# Binding the Strand Face of a MaoC-like Domain: Notes on a Nanobody Interface

## The target surface

One glutamate gives this site its character. It sits on a beta strand among valines, a serine and an arginine, so a binder meets charge and grease side by side. The target is a MaoC-like domain-containing protein from Rhodospirillales, and the binder is a nanobody, a single antibody domain that makes contact mainly through three loops, CDR1 to CDR3. Nothing here has been checked at the bench: the structures and the outcomes alike are computed.

Target sequence: MSSAVAAYTFDQLVPGQVVAFEHTITEAEIDAFSALSGDISPLHISDEFAHDLGFPGRVAHGALMTALVSRLFGVHLPGRYCLVQSLAMTYLVPVHAGDRLELSARVKQLSEAVRSFSADVGVIRLADDVLVARGKAQIGFTA

Starting binder sequence: QVQLQESGGGLVQPGGSLRLSCAASGTSYRLRYMGWYRQAPGKERELVASIDRISPLEYAESVEGRFTISRDNVKNTLYLQMNSLKPEDTAMYYCRDRVNGSWGQGTQVTVSS

Computed backbone of the complex, before any changes:
Amino acid sequence: MSSAVAAYTFDQLVPGQVVAFEHTITEAEIDAFSALSGDISPLHISDEFAHDLGFPGRVAHGALMTALVSRLFGVHLPGRYCLVQSLAMTYLVPVHAGDRLELSARVKQLSEAVRSFSADVGVIRLADDVLVARGKAQIGFTA
Amino acid sequence: QVQLQESGGGLVQPGGSLRLSCAASGTSYRLRYMGWYRQAPGKERELVASIDRISPLEYAESVEGRFTISRDNVKNTLYLQMNSLKPEDTAMYYCRDRVNGSWGQGTQVTVSS
């Protein structure tokens, strides 16, 4: 079942508007991201290496989290006409395969002059409600 | 889709208090991104108070210090405690799931002497 890509225009946005989705990180996704990015650092690909450093298992790339964040804007808010102008992320807590996450973005400031908006981004591990990453974005429109 | 039912409105004298309730059904969403909005006659709806998973509680300047938003995840209910009510608080009050954007029928609050 295909999820529709949203098609908000700037004038349809509401201050405080939120988009969110849940995602469970898998080992296959970490492996696919290593292959795509070329980031084969042992922390991402070797459970033994991660265990030796005191982690419960290999760590998902911070950039994988950022790739999932891109879906908030490119699919959900605003979707079709989205142009990400900037996205800055801070990674606070390591994420592992099996972690259930909630990714969210909240519209903060709408700028009529340039017809763009700022958003706050959060990534929360649902098992214990821990903020594992946060970010700020500036989002424009292609049309 | 979340279904929302507001209650607890009424007529109250200035300086009085009311507690609004918003019962949520149709999902196990846990009231993660909720807000109370109000609409006075002839005005647009405004966000009065919001509760997020990852941010502090936020309040409109006109109600800060007088209103408190809270939730009870066991009862799946959102609350708005309104103290020191003023005639300017007279409005239809709505709870909203800020992700889905659906509006309920609202509950009327009237503050008059």

Numbering runs sequentially along each chain, not by an antibody scheme.

The glutamate is target Glu102, which shares its strand with Ser104 and Arg106. Beside it runs the stretch from Val14 to Ala20, and nearby lie Ile124, Leu126, Asp129 and Leu131. In the starting binder, CDR1 brings Arg32 and Tyr33 to Glu102, CDR2 brings Asp52, Arg53 and Ile54 to the charged and apolar patches, and CDR3 lays Arg98 and Val99 along Val18.

Each step below makes one or two replacements in the reference, meaning the design with the best prediction so far.

## CDR1, CDR2 and the CDR3 tip

Step 1 is Y33M/D52N. Carrying Y33M/D52N, the binder is predicted to bind worse than the reference, which stays as it is. In the reference, Tyr33 in CDR1 lies against target Val18, Glu102 and Ser104 and hydrogen-bonds to Glu102, while Asp52 in CDR2 forms a salt bridge with target Arg106. For the variant, the model settles on no placement it trusts, so the new contacts cannot be read. Methionine cannot make tyrosine's side-chain hydrogen bond, which may contribute, but the pair leaves the two shares unresolved.

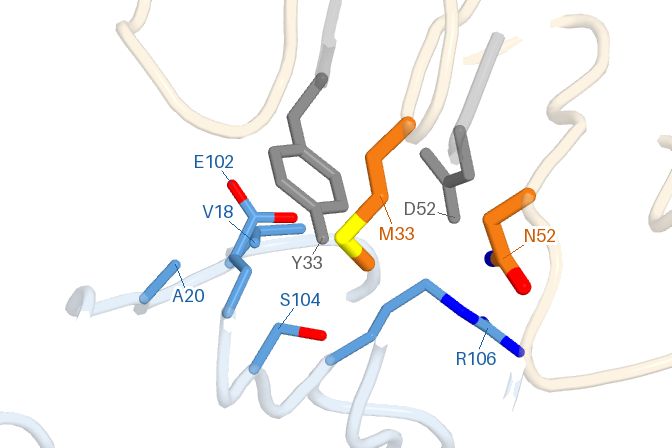
Close-up of Y33M/D52N, with old side chains gray, new ones orange, and target Val18, Ala20, Glu102, Ser104 and Arg106 blue. Only one of the repeated predictions is pictured each time, with dashes for its possible hydrogen bonds; only those that persist from model to model count as bonds in the text.

Step 2 is L57F/V99L. By prediction, L57F/V99L seems to enhance affinity, and both replacements pass into the reference. In CDR3, Val99 touches only target Val18, whereas Leu99 covers Val18, Val19 and Ala20. Residue 57, in CDR2, has no lasting contact with the target before or after. Nearby, binder Ile54 moves off Ile124 and onto Ser104, Ala105 and Arg106. The larger apolar side chain of leucine suits this apolar strip, a likely reason for the gain, though Phe57 is not tested apart from it.

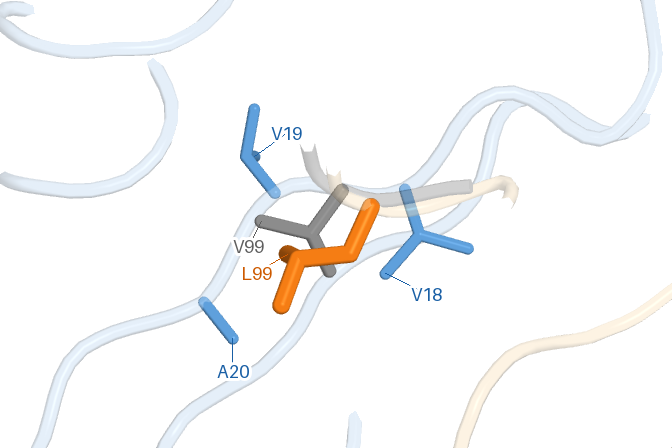
Close-up of V99L, with target Val18, Val19 and Ala20.

Step 3 is R53T. Were the binder to take on R53T, the expected result would be a loss of binding, so the reference stands. Arg53, in CDR2, rests on target Ile124 and forms a salt bridge with target Asp129. The threonine variant yields no reliable pose, so its contacts stay unknown. Threonine is short and uncharged and cannot form that salt bridge, which is the probable cause.

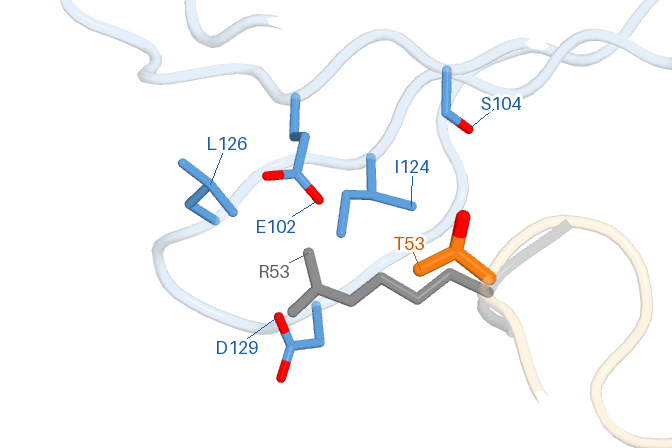
Close-up of R53T, with target Glu102, Ser104, Ile124, Leu126 and Asp129.

Step 4 is R30L/L99E. Carrying R30L/L99E, the binder is predicted to bind far worse than the reference, which is kept. Arg30, in CDR1, only grazes target Glu22, while Leu99 covers Val18, Val19 and Ala20. The model cannot place the variant with confidence. A charged glutamate is a poor match for an apolar strip, a plausible reason for the drop, although the two replacements are not separated.

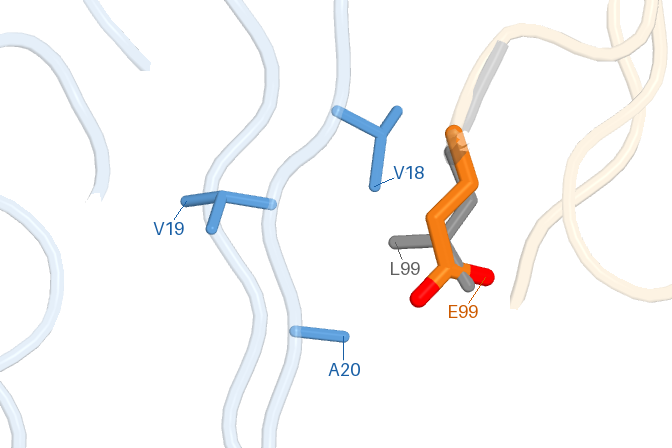
Close-up of L99E, with target Val18, Val19 and Ala20.

## Tyr33 and its surroundings

Step 5 is Y33I/S55Q. In the model, Y33I/S55Q seems to diminish affinity, and the reference does not change. Tyr33 holds target Glu102 by a hydrogen bond and leans on Val18 and Ser104; Ile33 makes only slight contact with these residues and Ala20. Ser55, in CDR2, lightly brushes Arg106, and Gln55 finds no stable partner.

The whole pose also shifts. Binder Tyr37 loses its hydrogen bond to the backbone of target Pro15, and Asp52 loses its salt bridge with Arg106. Arg53 gains Leu126, while Ile54 trades Ser104 for Ile124 and Asp129. Isoleucine has no side-chain group to hydrogen-bond with Glu102, which may explain part of the loss.

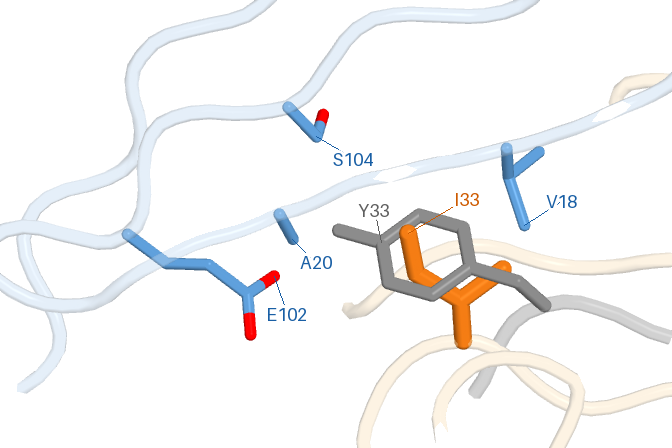
Close-up of Y33I, with target Val18, Ala20, Glu102 and Ser104.

Step 6 is Y33R/E58W. Were the binder to take on Y33R/E58W, the predicted result would be a large loss of binding, and the reference remains. Tyr33 makes the contacts already described, and Glu58, in CDR2, forms a salt bridge with target Arg106 while lying close to the like charge of target Asp120. No trustworthy pose emerges for the variant. Tryptophan has no charge to offer Arg106, one possible reason. An arginine at 33 could in principle pair with Glu102, so the contacts do not settle its part.

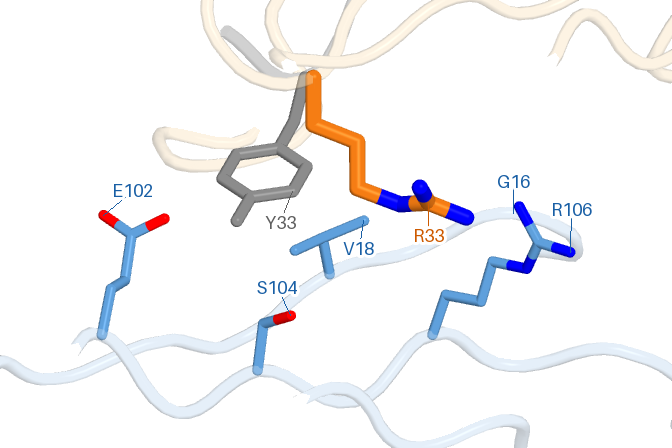
Close-up of Y33R laid onto the earlier design's pose, with target Gly16, Val18, Glu102, Ser104 and Arg106.

Step 7 is Y33F. Carrying Y33F, the binder is predicted to bind far worse than the reference, which is retained. This replacement stands alone and is as small as they come: the aromatic ring stays and only the hydroxyl goes. The variant's pose is too uncertain to read, but the reference shows what is at stake, namely the hydrogen bond to target Glu102. Its loss is the natural inference. Why the predicted drop is larger than for Y33I/S55Q, which also lacks the hydroxyl, the contacts do not say.

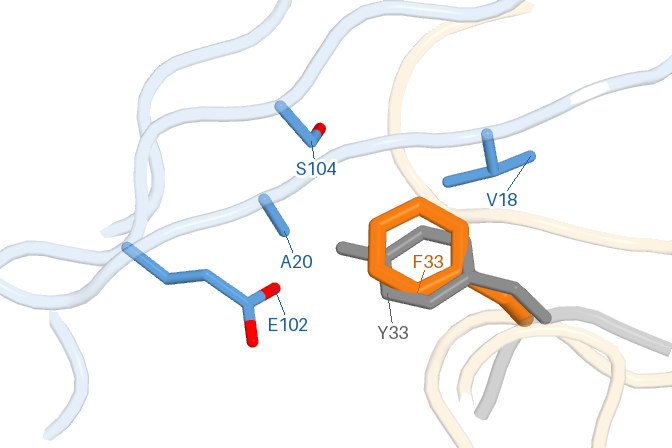
Close-up of Y33F, with target Val18, Ala20, Glu102 and Ser104.

## The CDR2 tip and CDR3

Step 8 is I54L/S55F. On the model's evidence, I54L/S55F seems to diminish affinity, leaving the reference in place. Ile54 sits at the tip of CDR2 and touches target Ser104, Ala105, Arg106, Asp120 and Val121; its neighbour Ser55 only skims Arg106. The variant cannot be placed reliably. Leucine is as apolar as isoleucine, so polarity does not account for the result at 54. The bulk of phenylalanine at 55 may be harder to fit, but the pair does not isolate it.

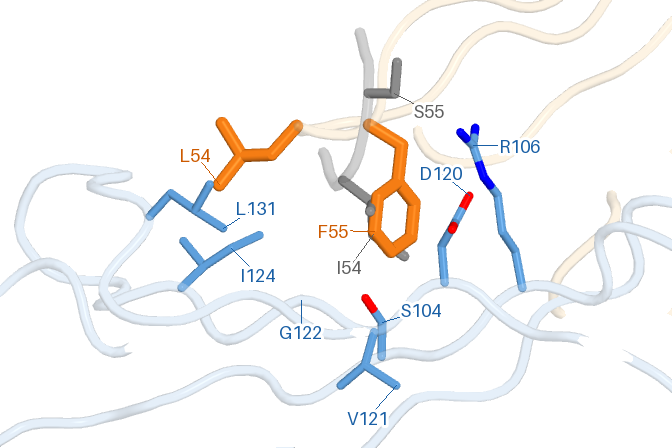
Close-up of I54L/S55F, with target Ser104, Arg106, Asp120, Val121, Gly122, Ile124 and Leu131.

Step 9 is R96P/L99G. Were the binder to take on R96P/L99G, the model would expect a large loss of binding, so the reference holds. Both residues belong to CDR3: Arg96 lies against target Val14, and Leu99 covers Val18, Val19 and Ala20. No dependable pose is found for the variant. Glycine has no side chain with which to cover the apolar strip, a likely contributor, with the share of Pro96 unknown.

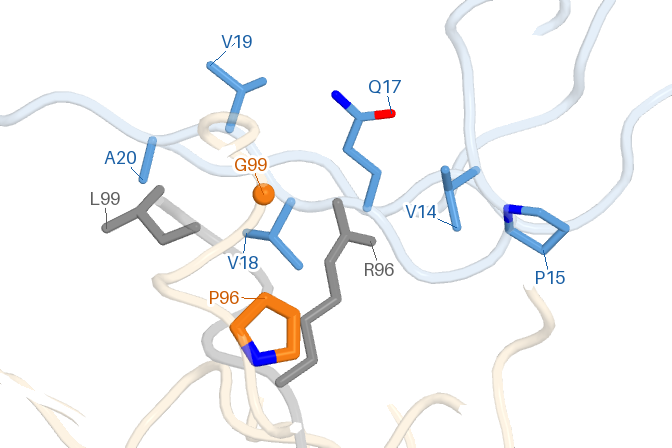
Close-up of R96P/L99G, with target Val14, Pro15, Gln17, Val18, Val19 and Ala20.

Step 10 is Y33F/L99S. Carrying Y33F/L99S, the binder is predicted to bind far worse than the reference, which is unchanged. Phe33 gives up the hydroxyl that accompanies the Glu102 hydrogen bond, and Ser99 puts a small polar group where leucine meets Val18, Val19 and Ala20. The variant's contacts cannot be resolved. Since Y33F alone already has a large predicted cost, this step says little about serine by itself.

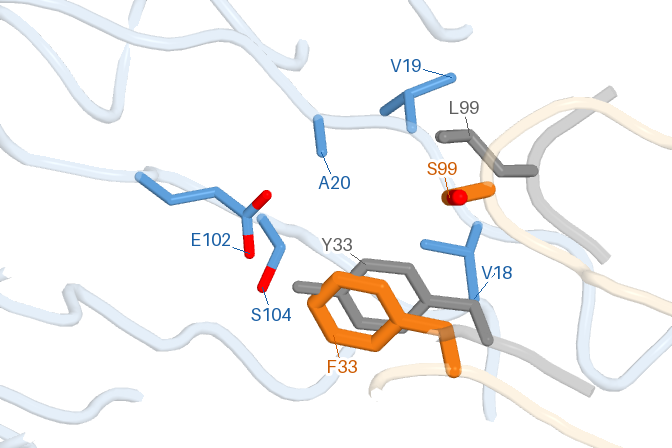
Close-up of Y33F/L99S, with target Val18, Val19, Ala20, Glu102 and Ser104.

Step 11 is Y33N/I54T. As modelled, Y33N/I54T seems to diminish affinity strongly, and the reference carries on. Tyr33 serves Val18, Glu102 and Ser104, while Ile54 spans the target from Ser104 to Val121. With both replaced, the model gives no firm pose. Asparagine is polar but much smaller than tyrosine and has no ring to lay against the strand, a possible reason. Threonine is also less apolar than isoleucine, and the two effects cannot be divided.

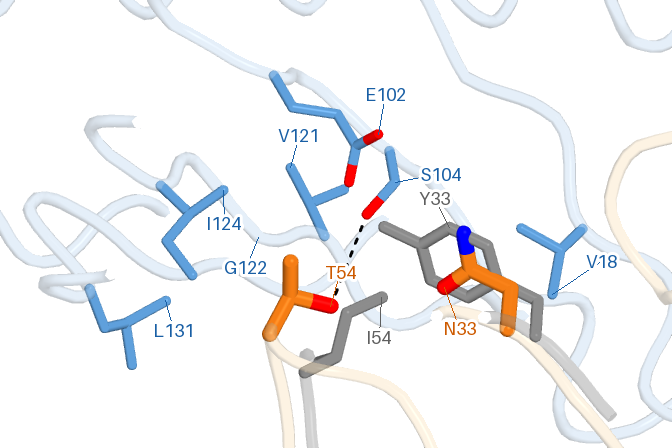
Close-up of Y33N/I54T, with target Val18, Glu102, Ser104, Val121, Gly122, Ile124 and Leu131.

## Charged positions in CDR1 and CDR2

Step 12 is R30Q/R53M. Were the binder to take on R30Q/R53M, the predicted result would be a loss of binding, and the reference is kept. Arg30 has only a glancing contact with target Glu22, whereas Arg53 rests on Ile124 and bridges to Asp129. The variant's pose is not dependable. Methionine is long and apolar and might still cover Ile124, but it has no charge for Asp129, which probably matters here. Gln30 is not tested separately.

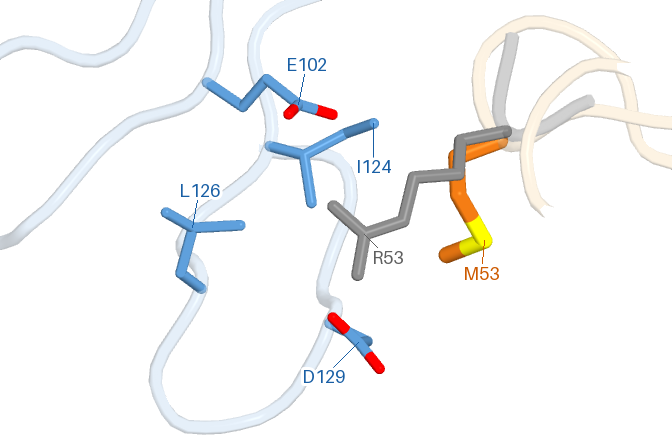
Close-up of R53M, with target Glu102, Ile124, Leu126 and Asp129.

Step 13 is R30T/Y33N. Carrying R30T/Y33N, the binder is predicted to bind far worse than the reference, which stays. Both residues are in CDR1, Arg30 near target Glu22 at the edge and Tyr33 against Val18, Glu102 and Ser104. Again the model commits to no pose. The loss of the aromatic ring at 33 is a reasonable suspect, given how slight the contact at 30 is, but the pair does not prove it.

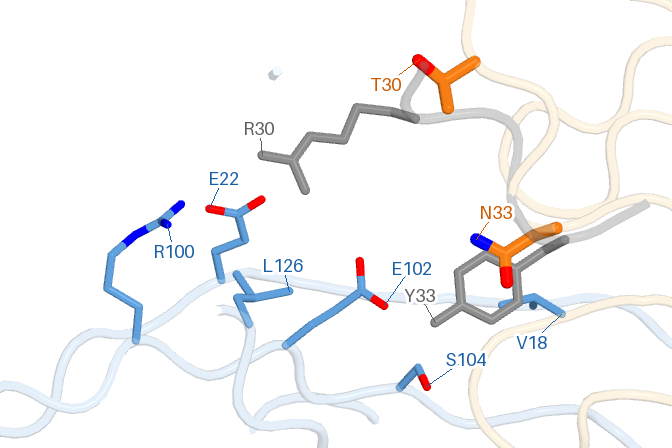
Close-up of R30T/Y33N, with target Val18, Glu22, Arg100, Glu102, Ser104 and Leu126.

Step 14 is R53H. By computation, R53H seems to diminish affinity, and the reference survives. This is a lone replacement, so the effect belongs to position 53. Arginine reaches both Ile124 and Asp129 on the target; where histidine points is not clear from the model. Histidine is shorter and mostly uncharged at neutral pH, so a weaker hold on Asp129 is the likely reason.

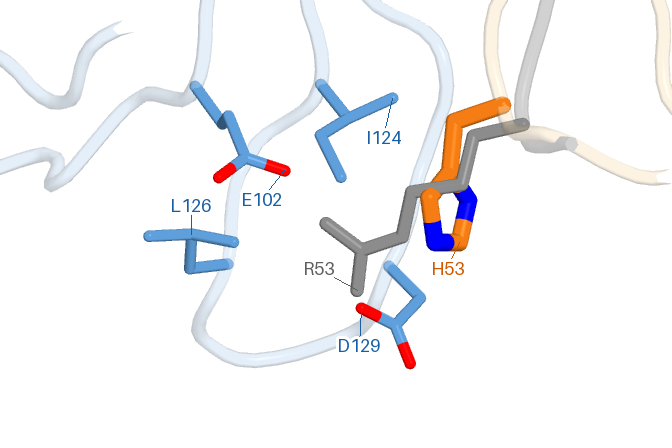
Close-up of R53H, with target Glu102, Ile124, Leu126 and Asp129.

Step 15 is D52K/I54E. Were the binder to take on D52K/I54E, the expected result would be a large loss of binding, and the reference does not move. Asp52 forms a salt bridge with target Arg106, and Ile54 touches Arg106 and Asp120 among others. The variant has no pose worth interpreting. Lysine would set a positive charge near Arg106, and glutamate a negative one near Asp120; such repulsion may explain the drop, in unknown proportions.

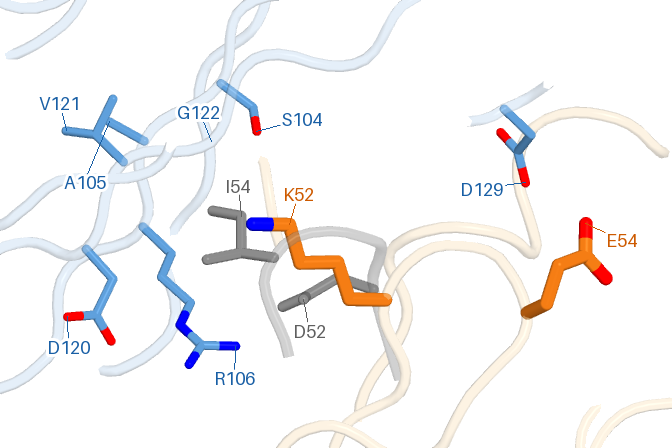
Close-up of D52K/I54E laid onto the earlier design's pose, with target Ser104, Ala105, Arg106, Asp120, Val121, Gly122 and Asp129.

## CDR3 beside Gly16, CDR1 and CDR2 beside the charges

Step 16 is R98N. Carrying R98N, the binder is predicted to bind far better than the reference, and Asn98 becomes part of it. Arg98, in CDR3, hydrogen-bonds through its side chain to the backbone of target Gly16, pairs backbone to backbone with Val18, and lies close to the like charge of target Arg106. Asn98 keeps both hydrogen bonds and settles against Gly16 instead of Val18. Binder Leu47 also gains contact with Pro15. Relief from the repulsion with Arg106 is the likely source of the gain.

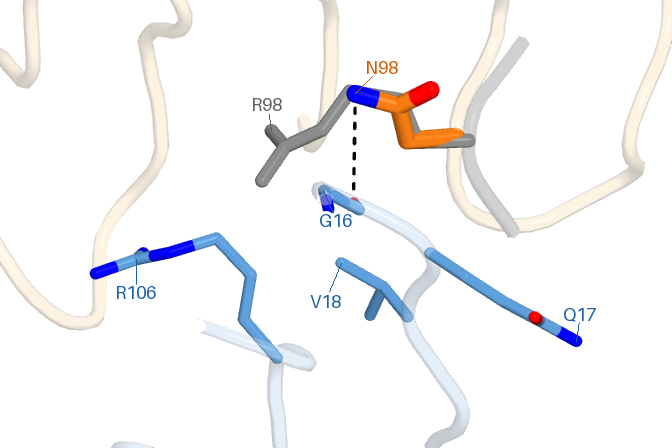
Close-up of R98N, with target Gly16, Gln17, Val18 and Arg106.

Step 17 is N98P/L99T. The model suggests that N98P/L99T seems to diminish affinity greatly, so the reference stays put. Asn98 holds the backbone of target Gly16 with its side chain and Val18 with its own backbone; Leu99 covers Val18, Val19 and Ala20. The variant's pose is unresolved. Proline's side chain cannot hydrogen-bond to Gly16, a probable factor, while threonine is smaller and more polar than leucine. The pair does not separate them.

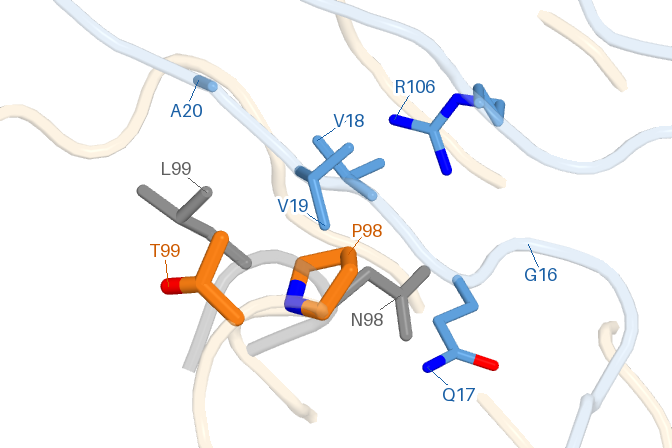
Close-up of N98P/L99T, with target Gly16, Gln17, Val18, Val19, Ala20 and Arg106.

Step 18 is R32L/D52G. Were the binder to take on R32L/D52G, the predicted result would be a large improvement in binding, and both replacements enter the reference. Arg32 gives up a salt bridge with target Glu102, and Asp52 one with target Arg106; neither Leu32 nor Gly52 has a steady partner.

Around them, Arg53 gains Leu126 but loses its bridge to Asp129, Ile54 gains Ile124, and Phe57 now rests on Arg106. Tyr33 loses a hydrogen bond to Ser104, and Leu47 loses Pro15. The contacts do not fully explain so large a gain. Glu102 and Arg106 still have charged partners in Arg53 and Glu58, which may be why the two lost bridges are affordable.

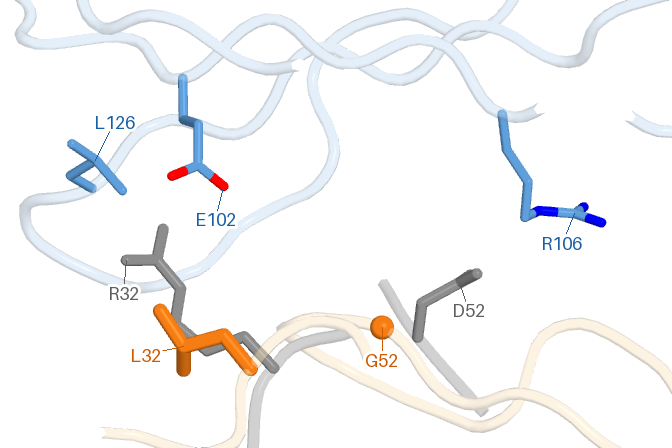
Close-up of R32L/D52G, with target Glu102, Arg106 and Leu126.

## The whole complex

The best design overall is the one that carries R32L, D52G, L57F, R98N and V99L together. It is predicted to bind far better than the starting binder, and its modelled interface is confident.

Final binder sequence: QVQLQESGGGLVQPGGSLRLSCAASGTSYRLLYMGWYRQAPGKERELVASIGRISPFEYAESVEGRFTISRDNVKNTLYLQMNSLKPEDTAMYYCRDNLNGSWGQGTQVTVSS

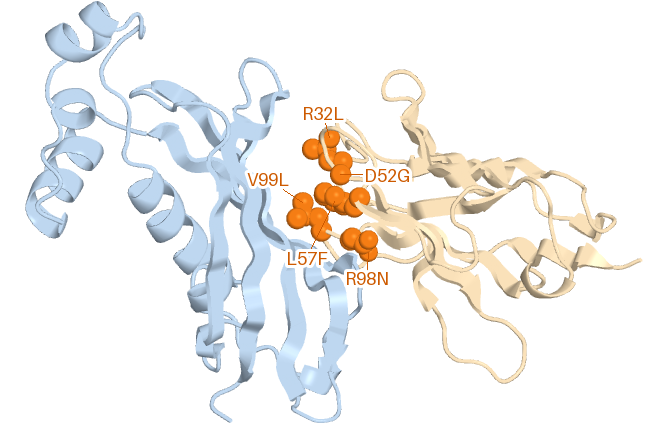
The whole final complex, with the target pale blue, the binder pale orange, and the side chains that differ from the start shown as orange spheres.

## What this target wants from a binder

The predictions favor a tyrosine at position 33, where a ring meets Val18 and a hydroxyl accompanies the hydrogen bond to Glu102. Every replacement tried there is predicted to cost binding, and Y33F shows it alone.

Position 53 favors arginine, long and positively charged, near Glu102, Ile124 and Leu126. Threonine and histidine each lose on their own in the predictions, and methionine loses in a pair.

Position 99 favors a leucine against Val18 and Val19. Glutamate, glycine, serine and threonine all accompany large predicted losses, but always beside a second replacement. Position 54 appears to favor isoleucine, with the same caution.

At position 98, a neutral asparagine that holds the Gly16 backbone is predicted to serve far better than an arginine crowding Arg106. Proline there is doubtful, having been tested only with L99T.

Salt bridges deserve a case-by-case reading. Glu58 pairs with Arg106 in the final model, yet Arg32 and Asp52 can be given up together with a large predicted gain. What to avoid, then, is a positive charge crowding Arg106, polar or missing side chains on the valine strip, and any loss of the tyrosine hydroxyl beside Glu102.